Q: The target is an EF-hand domain-containing protein from Photobacterium: MDSVDVEGIKRDVSHKVVDIFESFEEDNNRLPTMEEFRQLFNNEADQYIGPSETLRVKPGSVLHDKLQEREQKLWRAVNELEAEQRFLRSETY

The starting design is an 81-residue minibinder: RRLRRLRRLVLETADELIEIIQNPNPDVTIVPEDDEEARRLLALEERVNESLAFVQALARFIIKLIKARRRSASSSSSSSQ

Modelled complex:
């Protein structure tokens, strides 16, 4: 049995993503770009003491394809939110 | 509320990433970012595989959280908390 709180980690990560998008939108009246999100999210991660490590997934592997599908779903959800926000902003002005 | 679908997708992705990180296989490597050779390799792969930028950011944070929680568990055992 691992001693790691998997459910807590999942909640912390998902809450950080949502918090960044909500705070950025509140402050800027738009959603962050991918690069803006990466910088903000990585800055939050860097508050934890210890060396930064990343995941390298072999290109062309089955796992890479699976994670690519996840990436596309994530960005599709963000793009839909951005398009909706721009439409609503345009109508308000 | 508008962000509920994004939250759900992130939760599902994190679940998969935690499993991958805790059960490594030959297609996955965890590399330190202060390793210049590793950074060069990732930069080249990112130009080909830019479609994983969101996933990699999540994995980076998850790795830090796992290590922080393991560190905290050890401190608990030494009665610091």
């Amino acid at each position: 049995m691992d001693s790691v709180d998997v459910e807590g980690i999942k909640r912390d990560v998902s809450h950080k993503v949502v918090d960044i998008f909500e705070s950025f939108e509140e402050d800027n009246n738009r959603l962050p770009t991918m690069e803006e999100f990466r910088q903000l999210f990585n800055n939050e991660a860097d508050q934890y003491i210890g060396p930064s490590e990343t995941l390298r997934v072999k290109p062309g592997s089955v796992l890479h394809d699976k994670l690519q599908e996840r990436e596309q779903k994530l960005w599709r959800a963000v793009n839909e939110l951005e398009a909706e926000q721009r439409f609503l902003r345009s109508e308000t002005y | 509320r508008r962000l509920r679908r994004l939250r759900r997708l992130v939760l599902e992705t994190a679940d998969e990433l935690i499993e991958i990180i805790q059960n490594p296989n030959p297609d996955v490597t965890i590399v330190p970012e202060d390793d210049e050779e590793a950074r060069r390799l990732l930069a080249l792969e990112e130009r080909v595989n830019e479609s994983l930028a969101f996933v990699q950011a999540l994995a980076r944070f998850i790795i830090k959280l796992i290590k922080a929680r393991r560190r905290s568990a050890s401190s608990s055992s030494s009665s610091s908390q």

How does it sit?

A: Its first helix lies along target K10, V17 and V18 and reaches target R70. A short strand pairs with target T54 and R56, and the second helix runs past target E71, F37, F41 and Y48. All structures and effects on binding here are a prediction model's plausible guesses, not measurements.

Q: The first round changes binder R to T at position 5 and A to G at position 53. The arginine forms a salt bridge with target E80; the alanine touches target M34 and R38. Does this variant retain less affinity?

A: No, it is predicted to retain about the same, so the start remains the running best. Those contacts go, but binder G53 keeps a backbone hydrogen bond to target E71. Both side chains seem dispensable.

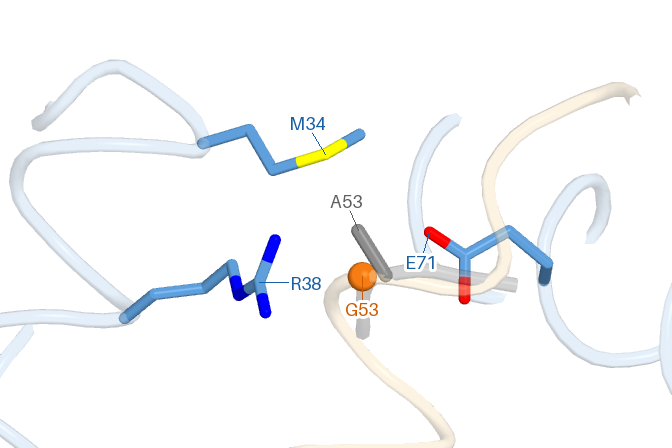
A to G at position 53 near target M34, R38 and E71, with the old side chain gray, the new orange and target residues blue. Each close-up shows one of several predicted models, with close polar atoms joined by dashes; some don't hold up in repeat predictions, and the text doesn't count them.

Q: Next come L to I at position 3, L to V at 11, E to S at 33 and E to L at 50. The first three touch target E22, K10 and S52 respectively, among others; the fourth has no steady partner. Is complex formation favoured or disfavoured?

A: Neither, as modelled, and nothing is kept. Binder I3 loses target E22, binder L50 reaches target H64, and binder S33 preserves its backbone bond. Small gains and losses may cancel.

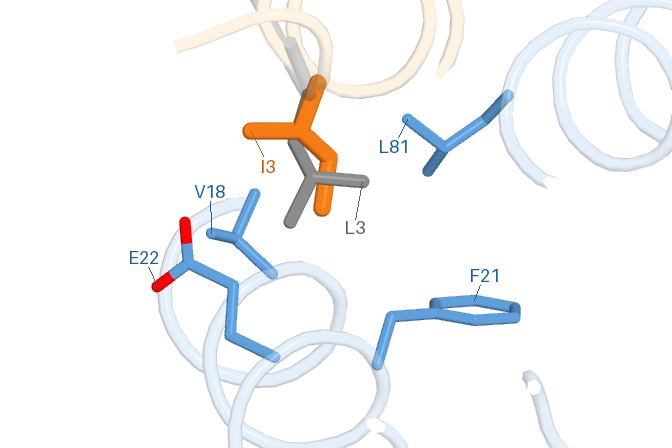
L to I at position 3, beside target V18, F21, E22 and L81.

Q: Take V to L at position 31, E to D at 45, N to Q at 49 and S to E at 51, whose partners include target T54, R56, H64 and Q68 respectively. Do these substitutions leave binding intact?

A: Yes, predicted binding is essentially untouched; the running best stays. The backbone bond to target T54 and salt bridge to target R56 survive, which may be why. Binder Q49 bonds to the backbone of target V57.

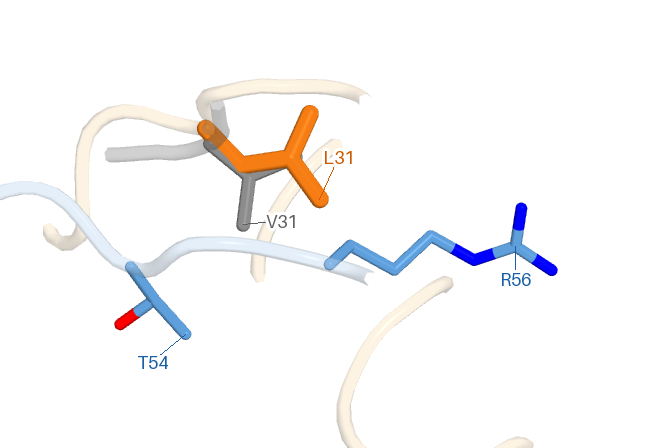
V to L at position 31, beside target T54 and R56.

Q: Now E to D at position 45, F to R at 54, V to A at 55 and R to H at 69. Binder F54 nestles among target F37, L74 and W75, binder V55 meets target L67, and the others form salt bridges. How well does this variant bind?

A: Probably less well, by the prediction, so it is dropped. Binder R54 pairs with target E71 but leaves target L74 and W75, while binder A55 loses target L67. A salt bridge may poorly replace that hydrophobic contact, though no substitution is isolated.

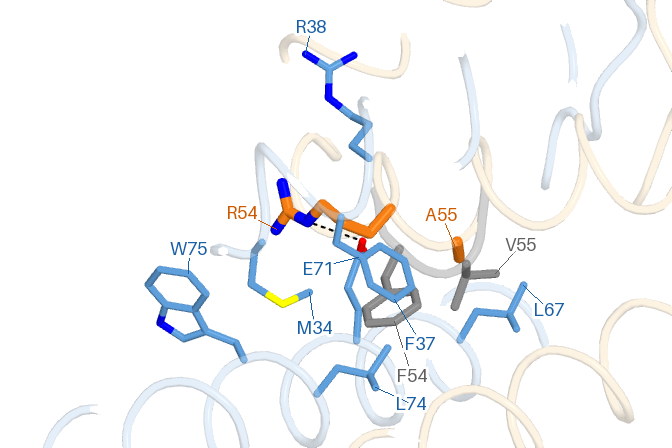
F to R at position 54 and V to A at 55, among target F37, L67, E71, L74 and W75.

Q: Binder L11 touches target K10, and binder N25 grazes target L63. If we change L to F at position 11 and N to D at 25, do we lose affinity?

A: No, computed affinity holds, though neither is adopted. Binder F11 adds target R11, and binder D25 settles against target L63, apparently to little effect.

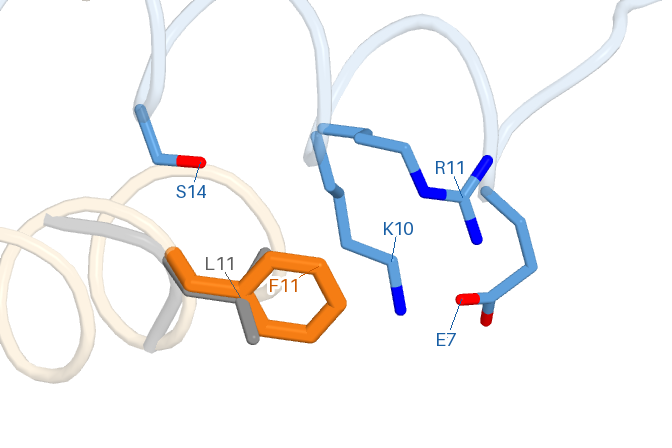
L to F at position 11, beside target E7, K10, R11 and S14.

Q: Binder E16 pairs with target R70, and binder S51 touches target Q68. With E to L at position 16 and S to P at 51, is less affinity retained?

A: No, about the same is expected, and the running best stands. Binder L16 trades the salt bridge for hydrophobic contact with target L67, perhaps an even exchange. The proline appears tolerated.

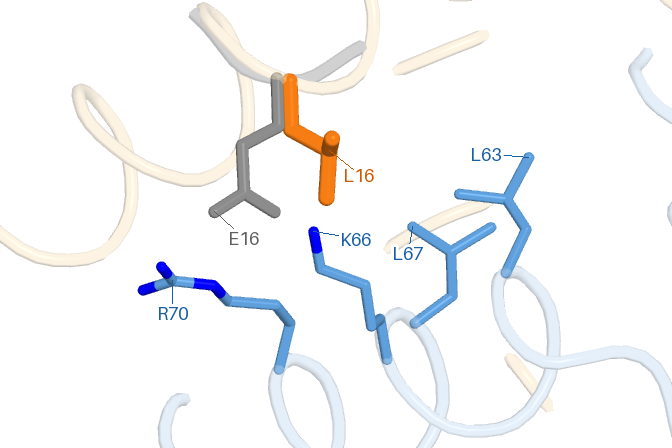
E to L at position 16, beside target L63, K66, L67 and R70.

Q: Consider L to F at position 3, T to E at 29, Q to R at 56 and F to L at 61. Binder L3 touches target V18, E22 and L81, the middle two bond to the target's strand, and binder F61 lies against target F41 and Y48. Is the complex favoured or disfavoured?

A: Favoured in the prediction; this becomes the running best. Binder F3 adds target F21, binder E29 forms a salt bridge with target R56, binder R56 bonds to target T54, and binder L61 reaches target V13. Aromatic contact and complementary charge could both help, but the credit belongs to the group.

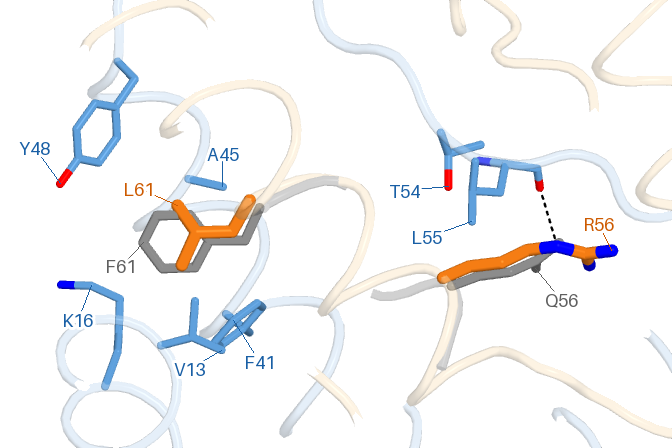
F to L at position 61 and Q to R at 56, with target V13, F41, Y48, T54 and L55.

Q: Binder E12 pairs with target R70, and binder D27 rests against target K58 and S61. Do E to D at position 12 and D to S at 27 leave binding intact?

A: No, they impair predicted binding and are discarded. Binder D12 loses the salt bridge, and binder S27 keeps only its backbone bond to target K58. Either side chain may be too short.

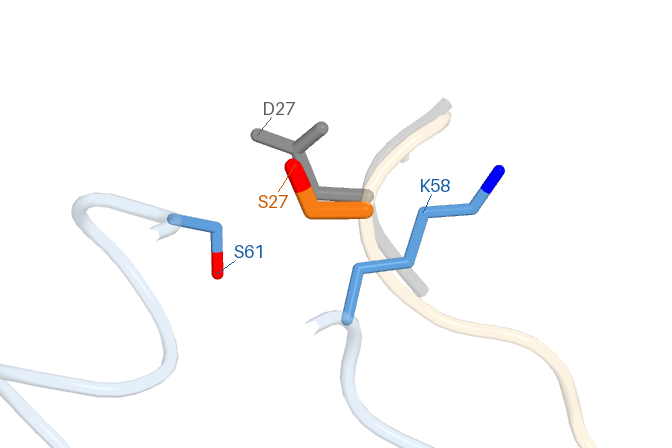
D to S at position 27, beside target K58 and S61.

Q: Next are F to Y at position 3, E to P at 50, R to Q at 56 and L to F at 61. The old residues respectively touch target F21, graze Q68, bond to T54 and meet F41. How well does this bind?

A: Probably about as well, as modelled, so nothing changes. Binder Y3 adds hydrogen bonds to target F21 and E25, and binder P50 meets target Q68. Reverting positions 56 and 61 without net cost suggests they were not essential to the earlier gain, although the new contacts could be compensating.

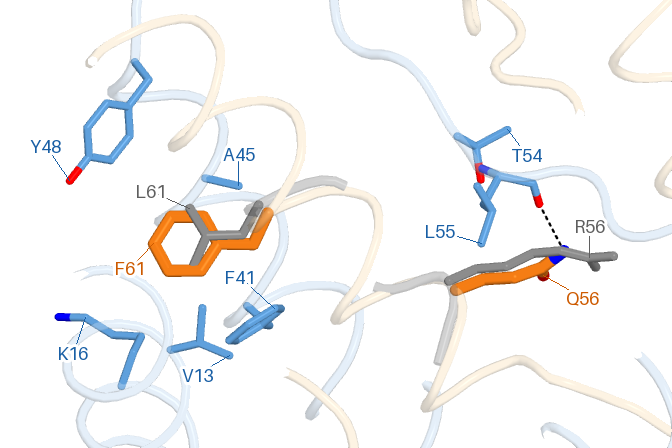
L to F at position 61 and R to Q at 56, with target V13, F41, Y48, T54 and L55.

Q: Suppose D to I at position 27, V to Y at 31, E to Q at 45 and A to M at 59. The first two make backbone bonds with target K58 and T54; the others meet target R56 and L55. Do we lose affinity?

A: Yes, predicted affinity falls, and the set is dropped. Both backbone bonds vanish, as does position 45's salt bridge, while binder M59 still touches target L55. Disturbed strand pairing is a plausible cause.

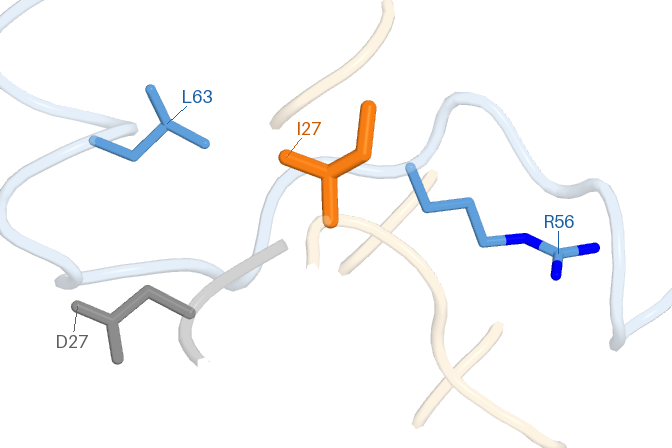
D to I at position 27 near target R56 and L63, with the old binder laid onto the new pose.

Q: Binder E45 pairs with target R56, and binder E50 skims target Q68. With E to D at position 45 and E to A at 50, does the variant retain less affinity?

A: No, computed affinity is about the same; the running best stays. Binder D45 keeps the salt bridge and binder A50 contacts target Q68. Either acid seems to serve at 45.

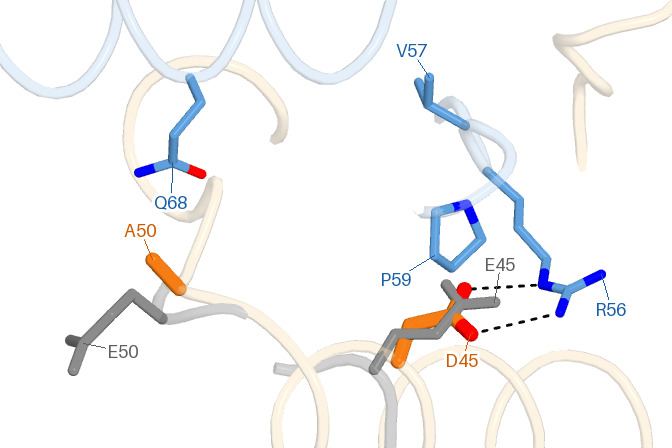
E to D at position 45 and E to A at 50, with target R56, V57, P59 and Q68.

Q: Take V to E at position 28, V to S at 31, A to G at 57 and I to F at 66, which touch target L63, T54, F41 and V4 respectively. Is complex formation favoured or disfavoured?

A: Disfavoured, the model predicts, so none is kept. Binder S31 loses its hold, while binder E28 and I30 make new backbone bonds to target K58 and R56, suggesting that the strand slips. Binder G57 also nearly loses target F41, so the cause may be shared.

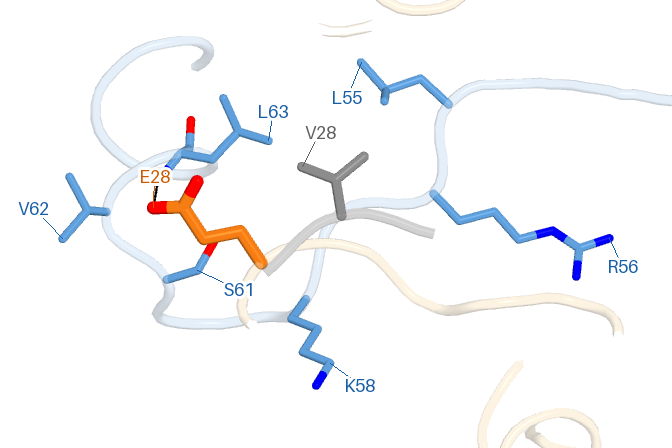
V to E at position 28, near target R56, K58, S61 and L63.

Q: Binder V48 has no stable partner, and binder N49 touches target P59. Do V to A at position 48 and N to Q at 49 leave binding intact?

A: Yes, and they improve predicted binding, giving a new running best. Binder A48 fits against target P59 and H64, its backbone bonding to the histidine. Binder Q49 meets target R56 and bonds to the backbone of target V57. The smaller alanine may let the helix approach. Glutamine appeared earlier in a neutral set, hinting that alanine or the pairing matters.

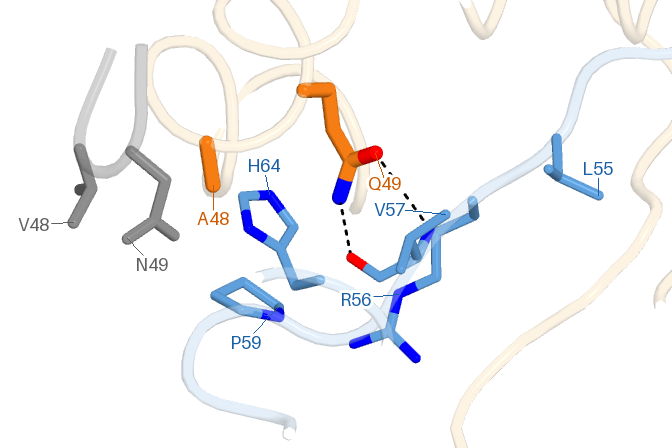
N to Q at position 49 and V to A at 48 near target R56, V57, P59 and H64, with the old binder laid onto the new pose.

Q: Now V to A at position 28, E to D at 45, R to A at 47 and A to N at 53. Binder R47 lacks a steady contact; the others meet target L55, R56 and M34 respectively. How well does this bind?

A: Probably less well, by the prediction, and it is set aside. Binder D45 and N53 keep their partners, but binder A28 only brushes target L55. That may contribute, though the contacts offer no clear explanation.

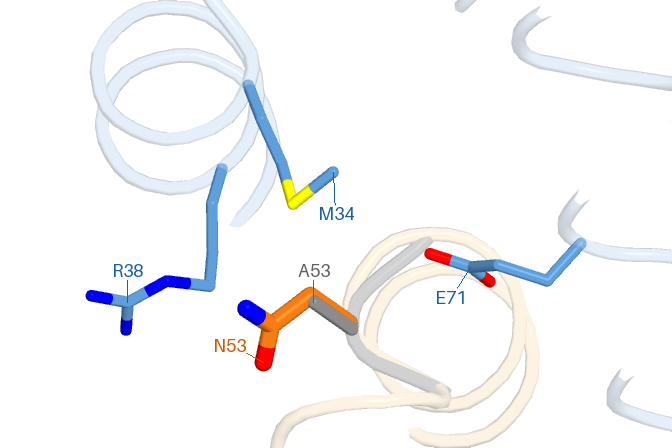
A to N at position 53, beside target M34, R38 and E71.

Q: Consider R to L at position 2, Q to F at 22, E to Q at 50 and L to W at 61. The arginine pairs with target E25 and E84, the glutamine grazes target V4, the glutamate pairs with target R38, and the leucine touches target K16 and F41. Do we lose affinity?

A: Yes, modelled affinity falls; the running best stands. Those salt bridges disappear, binder F22 meets target D2, and binder W61 exchanges target K16 for E44. Lost charge pairing or added bulk could be responsible.

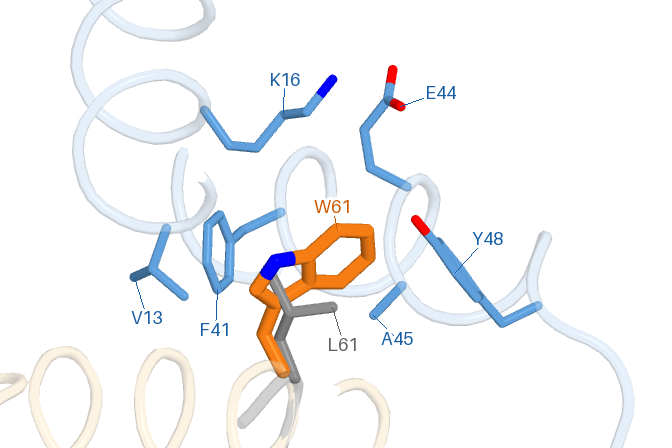
L to W at position 61, among target V13, K16, F41, E44 and Y48.

Q: Binder E45 pairs with target R56, and binder A57 touches target F41. With E to D at position 45 and A to L at 57, is less affinity retained?

A: Yes, less is predicted, so both are dropped. Binder D45 keeps its contacts, while binder L57 presses against target M34, F37, R38 and F41. Since aspartate was tolerated before, crowding by leucine is the likelier cause, despite its extra contacts.

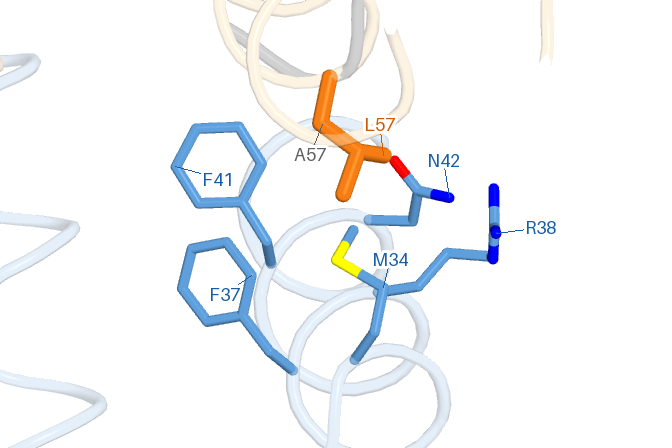
A to L at position 57, among target M34, F37, R38, F41 and N42.

Q: Which design is best overall?

A: It carries L to F at position 3, T to E at 29, V to A at 48, N to Q at 49, Q to R at 56 and F to L at 61. It is predicted to be far better than the start, with a confidently modelled interface: RRFRRLRRLVLETADELIEIIQNPNPDVEIVPEDDEEARRLLALEERAQESLAFVRALARLIIKLIKARRRSASSSSSSSQ

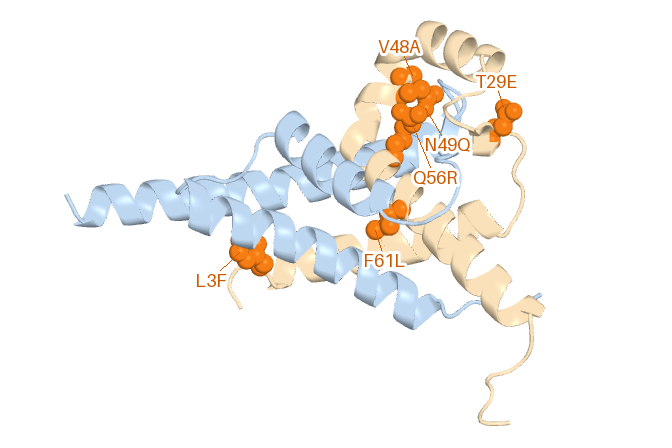
The final complex, target pale blue and binder pale orange, with side chains that differ from the start as orange spheres.

Q: What does this target want from a binder?

A: The predictions favour two helices with hydrophobic faces and a strand paired with the target's own. On the binder, that means an aromatic at 3 near target F21, hydrophobic F54 and V55, leucine or phenylalanine at 61, and small alanines at 48 and 57, with glutamine at 49. They also favour keeping binder D27, V28 and an aliphatic residue at 31 along the strand, R2 near target E25 and E84, glutamate at 12 for target R70, and an acid at 45 for target R56.

They disfavour designs that disturb the strand, put charge at 54, or bring leucine to 57 or tryptophan to 61. Because the substitutions come in groups, each single-position preference remains an inference.